# Shaping a minibinder against a Pseudomonas Hpt domain

The target is an Hpt domain-containing protein from Pseudomonas aeruginosa.

Target sequence: LNQKRLQRMGAEKIHEWLILFKQHALPLLDEIDIARASQDNEKIKRAAHQLKSSCSSLGMRSASQQCAQLEQQPLSAPLPHEEITRSVAALEAWLIRKT

Starting design: SPRLSARVIRRALRRLRRVASAGSGRRSRRRPARRARDLISDLSDFVRELRRAARRARRRGNRRRARRLARLARAASDLISALFQFVLRIESSQ

In silico complex, binder last:
């Protein structure tokens, strides 16, 4: 079995998961913006928890850690938007190099 | 329009979970995963529109309507998250 074919098959599946991840993550990030503006502690914690799990599932460890910090300190921790965007861009760049 | 209720969305999710659990063959999981991906796409648009409507209601001072729409958007977002985790688990297994 060709190892390059296996790597290419894995990259295609990861690409599809990344598309779905964006569709999942965008509503949660919007919810965090809204909840932070209204200082709604519980809504921030809930959305951050869901994002933490999803980021971890895709190996986005730094983004997952930021979501964990936000879950613990919902009104003061940095928002994860930029780190998630950066992680997605890094994964997309990695996928392009594998083609 | 937002005729979908949180109850209907949760019922659809429970139904998808039962179908996925009942499948024992390797190929029985492909159709539910495809349906979940399609639903995620539709729900994402729906959540965006609900949040826009909630913001409009808030600007007009209709706080009751804004809260109702926000609750529905959250229920739809929860369903998206559950469907995403379902797809990820199905497609990551052999």
């Amino acid at each position: 079995l060709n190892q390059k074919r296996l790597q290419r098959m894995g990259a295609e599946k990861i690409h599809e998961w990344l598309i779905l991840f964006k569709q999942h993550a965008l509503p949660l990030l919007d919810e965090i913006d809204i909840a932070r503006a209204s200082q709604d502690n519980e809504k921030i914690k809930r959305a951050a928890h869901q994002l933490k799990s999803s980021c971890s599932s895709l190996g986005m460890r730094s983004a997952s850690q930021q979501c964990a910090q936000l879950e613990q300190q919902p009104l003061s921790a940095p928002l994860p938007h930029e780190e998630i965007t950066r992680s997605v861009a890094a994964l997309e760049a990695w996928l392009i190099r594998k083609t | 329009s937002p005729r979908l209720s949180a109850r209907v969305i949760r019922r659809a999710l429970r139904r998808l979970r039962r179908v996925a659990s009942a499948g024992s063959g390797r190929r029985s999981r492909r159709r539910p995963a495809r349906r979940a991906r399609d639903l995620i796409s539709d729900l994402s648009d729906f959540v965006r529109e609900l949040r826009r409507a909630a913001r409009r209601a808030r600007r007009r001072g209709n706080r009751r309507r804004a809260r109702r729409l926000a609750r529905l958007a959250r229920a739809a977002s929860d369903l998206i998250s559950a469907l995403f985790q379902f797809v990820l688990r199905i497609e990551s297994s052999q």

The starting design is a helical minibinder of 94 residues, and it has no reliably modelled position on the target. All structures and binding outcomes here come from computational prediction, not from measurement. Each candidate mutates the best design so far and is compared with it.

## 1. p.Ser41Thr

Under p.Ser41Thr, predicted binding to the target is essentially unaffected. Threonine keeps the hydroxyl and adds a methyl group at this position in the binder's second helix. Neither version docks convincingly, so there are no contacts to interpret. Ser41 stays.

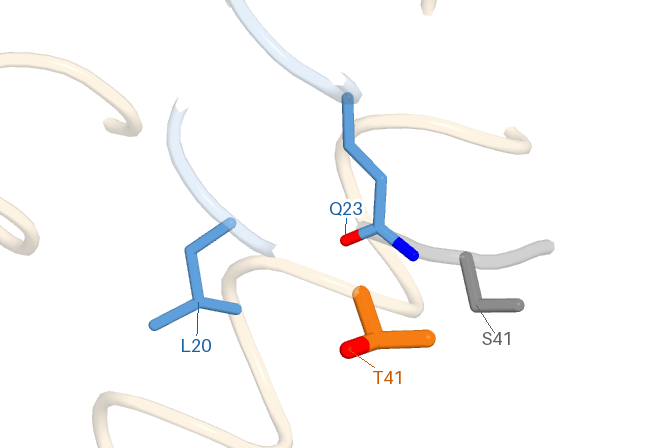
Close-up of p.Ser41Thr with target Leu20 and Gln23, showing the old side chain in gray, the new one in orange and target residues in blue. Only one of the repeated predictions is pictured each time, with dashes for its possible hydrogen bonds; the discussion ignores those that don't recur across predictions.

## 2. p.Leu88Val

The p.Leu88Val variant is predicted to bind more avidly than the starting design. A well-defined complex appears, with Val88 of the binder's third helix resting against target Trp17 and Ser57. The shorter hydrophobic side chain may let the helix settle where leucine would crowd it. Val88 is carried forward.

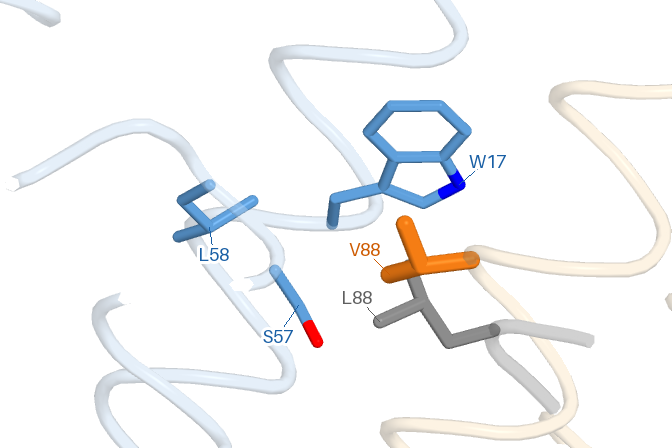
The p.Leu88Val site with target Trp17, Ser57 and Leu58.

## 3. p.Ser92Met

The computed result for p.Ser92Met is weaker binding. Binder Ser92, a turn beyond Val88, lies against target Trp17. With methionine the placement becomes uncertain, suggesting little room for a long side chain beside that ring. Serine is retained.

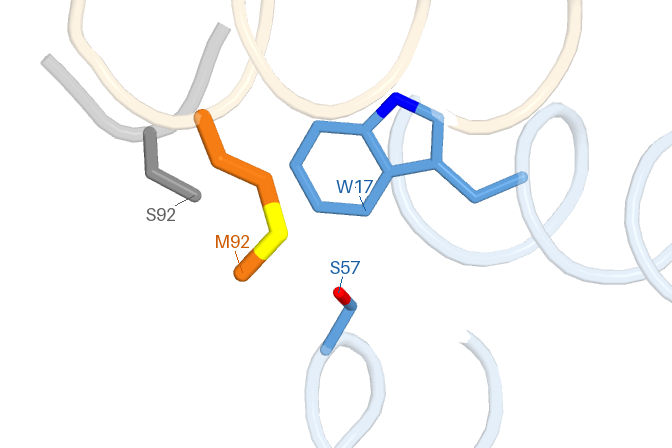
The p.Ser92Met site with target Trp17 and Ser57.

## 4. p.Glu91Ser

Following p.Glu91Ser, the binder is expected to hold the target less tightly. Glu91, in the third helix, leans on target Lys13 and Trp17 and hydrogen-bonds to the tryptophan. Serine is probably too short to do the same, and the variant has no dependable binding mode. It is set aside.

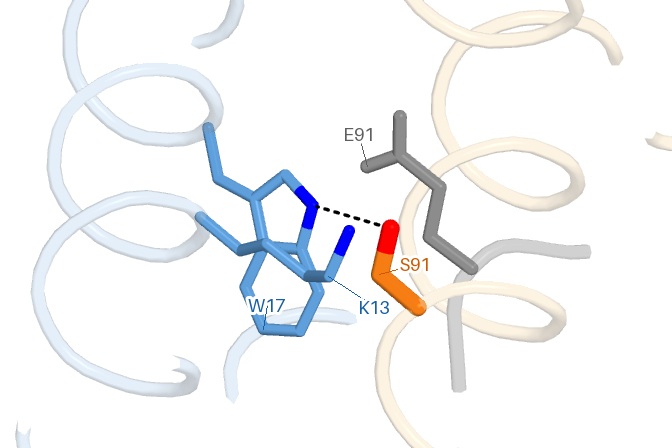
The p.Glu91Ser site with target Lys13 and Trp17.

## 5. p.Glu91Val

Predicted affinity following p.Glu91Val turns out lower. Valine offers hydrophobic surface, but its side chain cannot replace glutamate's hydrogen bond to target Trp17 or complement the charge of target Lys13. The docking is again unresolved, and Glu91 stays.

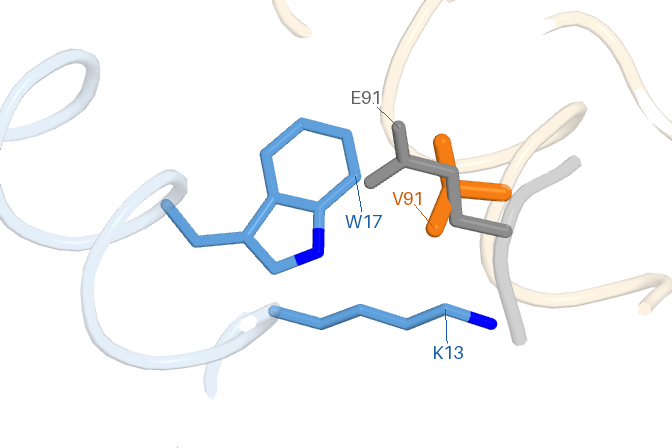
Close-up of p.Glu91Val beside target Lys13 and Trp17.

## 6. p.Glu91Tyr

The modelled outcome of p.Glu91Tyr for target engagement is a loss. Tyrosine has length and a hydroxyl, yet gives no trustworthy complex. Small polar, hydrophobic and aromatic replacements all fall short, which suggests that target Lys13 and Trp17 suit glutamate's combination of reach, flexibility and negative charge. Glutamate is kept.

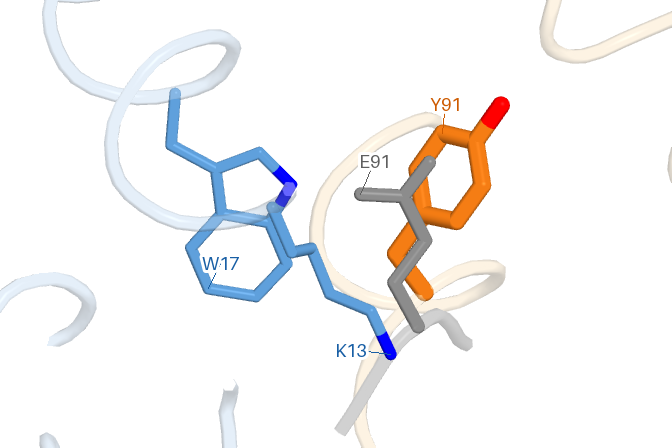
Target Lys13 and Trp17 around p.Glu91Tyr.

## 7. p.Arg51Asn + p.Ser92Asn

Under p.Arg51Asn + p.Ser92Asn, predicted binding is worse. Arg51, in the binder's second helix, forms a salt bridge with target Glu31 that neutral asparagine cannot make. Asn92 enlarges the residue beside target Trp17, as methionine does. The complex becomes ill-defined, but either mutation could be responsible. Neither is kept.

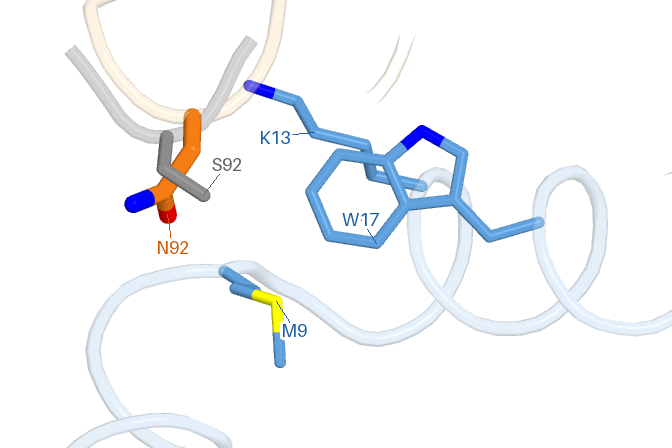
The p.Ser92Asn site with target Met9, Lys13 and Trp17.

## 8. p.Gln85Tyr

The p.Gln85Tyr variant is expected to bind less avidly than the best design so far. Gln85, in the third helix, touches target Ser53. A rigid aromatic ring may fit this small polar residue less easily than flexible glutamine, and the binder loses its clear placement. The mutation is dropped.

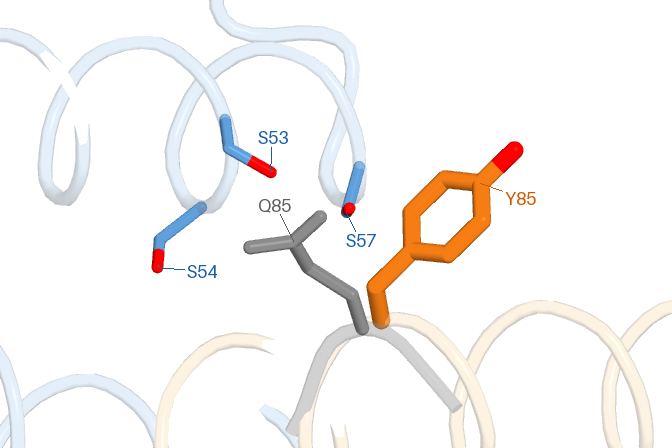
The p.Gln85Tyr site with target Ser53, Ser54 and Ser57.

## 9. p.Ser77Trp

For p.Ser77Trp, computed binding is weaker. Ser77, also in the third helix, only grazes target Leu28 and Gln50, but light contact need not mean spare room. Tryptophan leaves the docking uncertain, plausibly because its ring is too large for the gap. Ser77 remains.

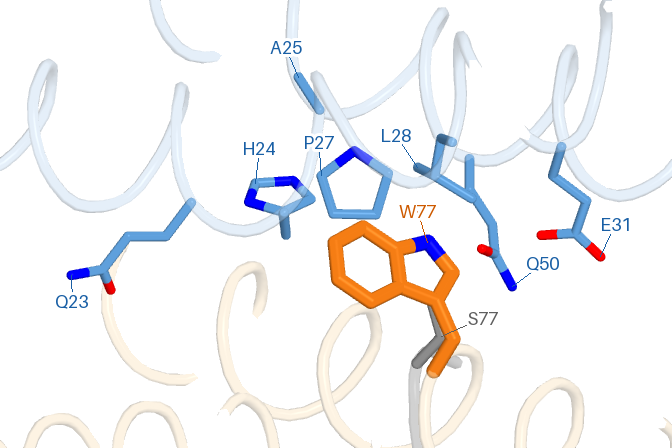
The p.Ser77Trp variant laid onto the earlier design's pose, with target residues including His24, Leu28, Glu31 and Gln50.

## 10. p.Arg74Lys

Following p.Arg74Lys, the binder is predicted to bind less tightly. Arg74, in the third helix, lies against target Arg46, close to the positive charges of both that residue and target Lys43. Lysine keeps the unfavorable charge and may give up some of arginine's packing. No convincing complex forms, so the mutation is discarded.

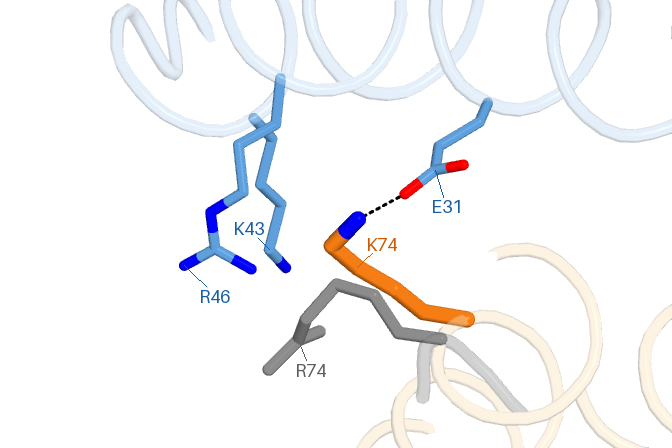
The p.Arg74Lys site with target Glu31, Lys43 and Arg46.

## 11. p.Arg37Lys

Predicted affinity following p.Arg37Lys turns out far higher. Arg37, in the second helix, makes a salt bridge with target Glu16 and contacts target Leu20, but sits near the like charge of target Lys13. Lysine keeps the bridge and the Leu20 contact without that close approach, which may explain part of the gain.

The interface also shifts. Binder Ser44 meets target Gln23, and binder Gln85 and Gln94 gain hydrogen bonds to target Ser53 and Lys13, respectively. Binder Asp78 loses its salt bridge to target Arg46, and binder Ser81 leaves target Gln50. Lys37 is carried forward alongside Val88.

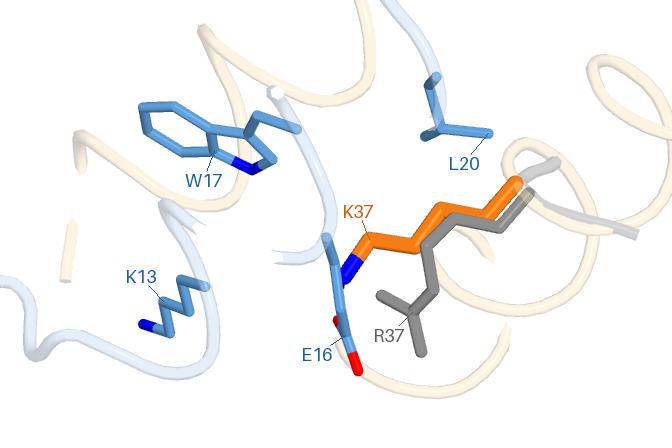
The p.Arg37Lys site with target Lys13, Glu16, Trp17 and Leu20.

## 12. p.Phe84Glu + p.Val88Ser

The modelled outcome of p.Phe84Glu + p.Val88Ser is a large loss in engagement. Phe84, in the third helix, nestles among target Trp17, Leu20, Phe21, His24, Ser54, Ser57 and Leu58, while binder Val88 adjoins Trp17 and Ser57. Putting a charge and a hydroxyl into this largely hydrophobic patch is probably costly, and the binder no longer docks reliably. The two effects cannot be separated, and both mutations are rejected.

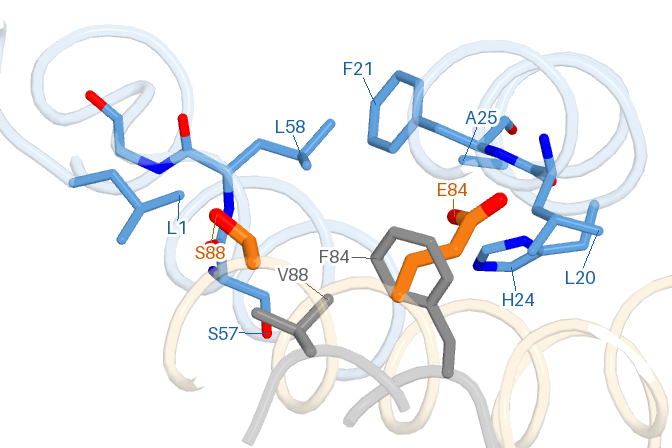
The p.Phe84Glu + p.Val88Ser variant laid onto the earlier design's pose, with target residues including Leu20, Phe21, His24, Ser57 and Leu58.

## 13. p.Ile40Leu

Under p.Ile40Leu, predicted binding is far worse. Both isomers contact target Leu20 from the second helix, while elsewhere binder Gln85 loses its hydrogen bond to target Ser53. Different branching might nudge the helices, but the contacts do not explain so large a drop. Ile40 stays.

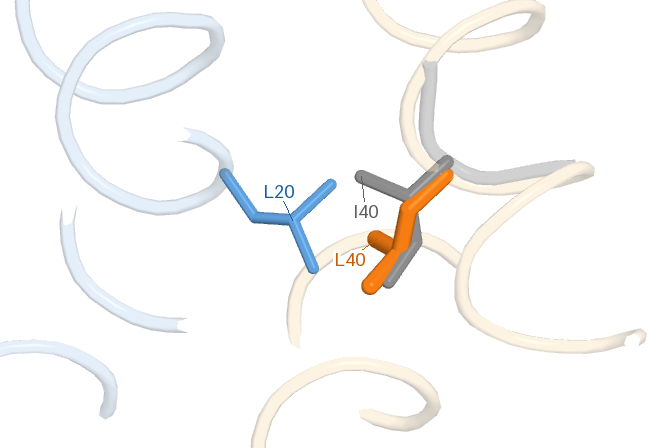
The p.Ile40Leu site with target Leu20.

## 14. p.Arg74Asp + p.Gln85Lys

The p.Arg74Asp + p.Gln85Lys variant is predicted to bind more avidly than the best design so far. Asp74 still lies against target Arg46, but a salt bridge replaces the repulsion. Lys85 gives up glutamine's hydrogen bond to target Ser53 and only brushes target Ser57. The charge reversal is a chemically plausible contributor, though neither mutation is tested alone. Both are carried forward.

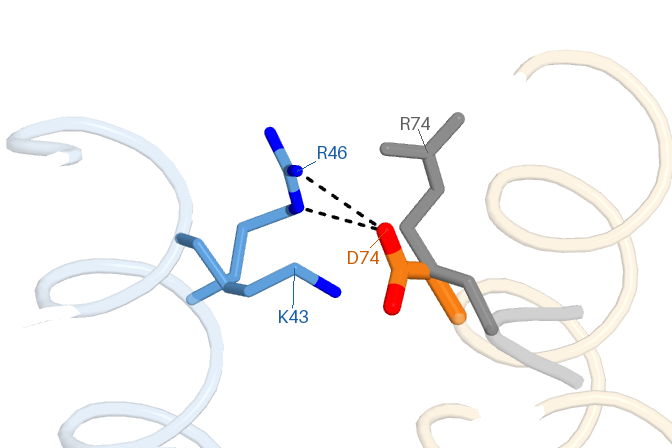
The p.Arg74Asp site with target Lys43 and Arg46.

## 15. p.Ser44Ala

The computation gives weaker binding for p.Ser44Ala. Ser44, in the second helix, sits against target Gln23, whereas alanine hardly reaches it. The hydroxyl seems to supply useful contact with this polar neighbor, so serine is retained.

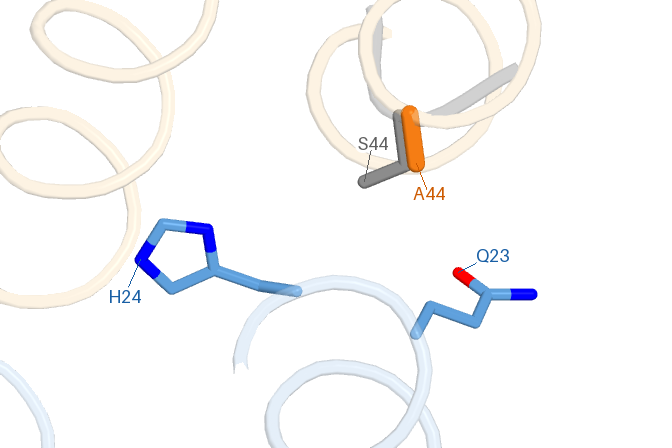
The p.Ser44Ala site with target Gln23 and His24.

## 16. p.Arg51Lys + p.Lys85Glu

Following p.Arg51Lys + p.Lys85Glu, the binder is expected to bind far less tightly. Lys51 keeps the positive charge but loses arginine's salt bridge and close fit with target Glu31, perhaps for want of reach. Glu85 only skims target Ser53 and Ser57.

Elsewhere, binder Ser81 gains a hydrogen bond to target His24, but binder Phe84 loses contact with that histidine. The hydrogen bonds from binder Ser41 to target Gln23 and from binder Ser77 to target Gln50 also disappear. The loss cannot be assigned to either mutation, and neither is kept.

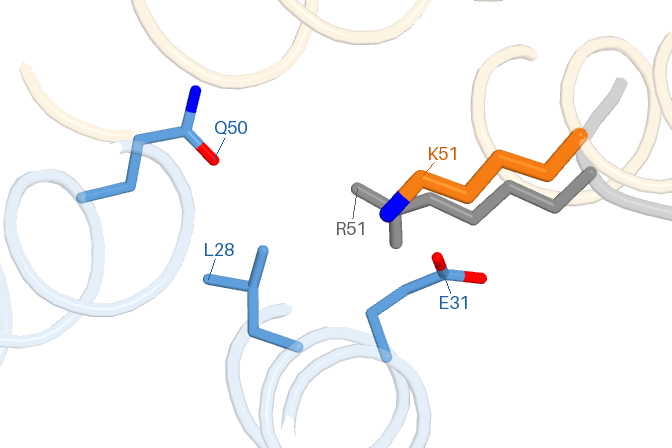
The p.Arg51Lys site with target Leu28, Glu31 and Gln50.

## The resulting design

The best design overall is candidate 14, carrying p.Arg37Lys + p.Arg74Asp + p.Gln85Lys + p.Leu88Val. It has a confidently modelled interface and is predicted to bind far better than the start.

Final sequence: SPRLSARVIRRALRRLRRVASAGSGRRSRRRPARRAKDLISDLSDFVRELRRAARRARRRGNRRRARRLARLADAASDLISALFKFVVRIESSQ

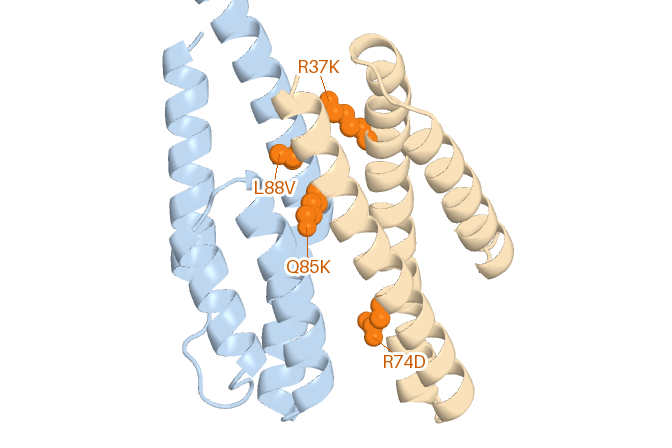
The whole final complex, with the target pale blue, the binder pale orange and side chains that differ from the start as orange spheres.

## What this target wants from a binder

The predictions favor a hydrophobic center presented by the binder's second and third helices. Phe84 fills the patch around target Trp17, Leu20, Phe21 and Leu58, supported by compact Val88 at Trp17, Ile40 at Leu20 and Ile80 at target His24.

Around this center, they favor complementary charges: binder Lys37 for target Glu16, Arg51 and Arg55 for target Glu31, and Asp74 for target Arg46. Binder Glu91 is preferred beside target Lys13 and Trp17. Small polar residues complete the fit, with binder Ser41 and Ser44 facing target Gln23, and binder Ser77 and Asp78 hydrogen-bonding to target Gln50.

The predictions argue against bulky residues at binder positions 77 and 92, tyrosine at 85, making 84 and 88 polar together, and probably positive charge facing target Arg46. Even conservative swaps need checking, since arginine to lysine helps greatly at 37 but hurts at 74, and leucine is a poor substitute for Ile40.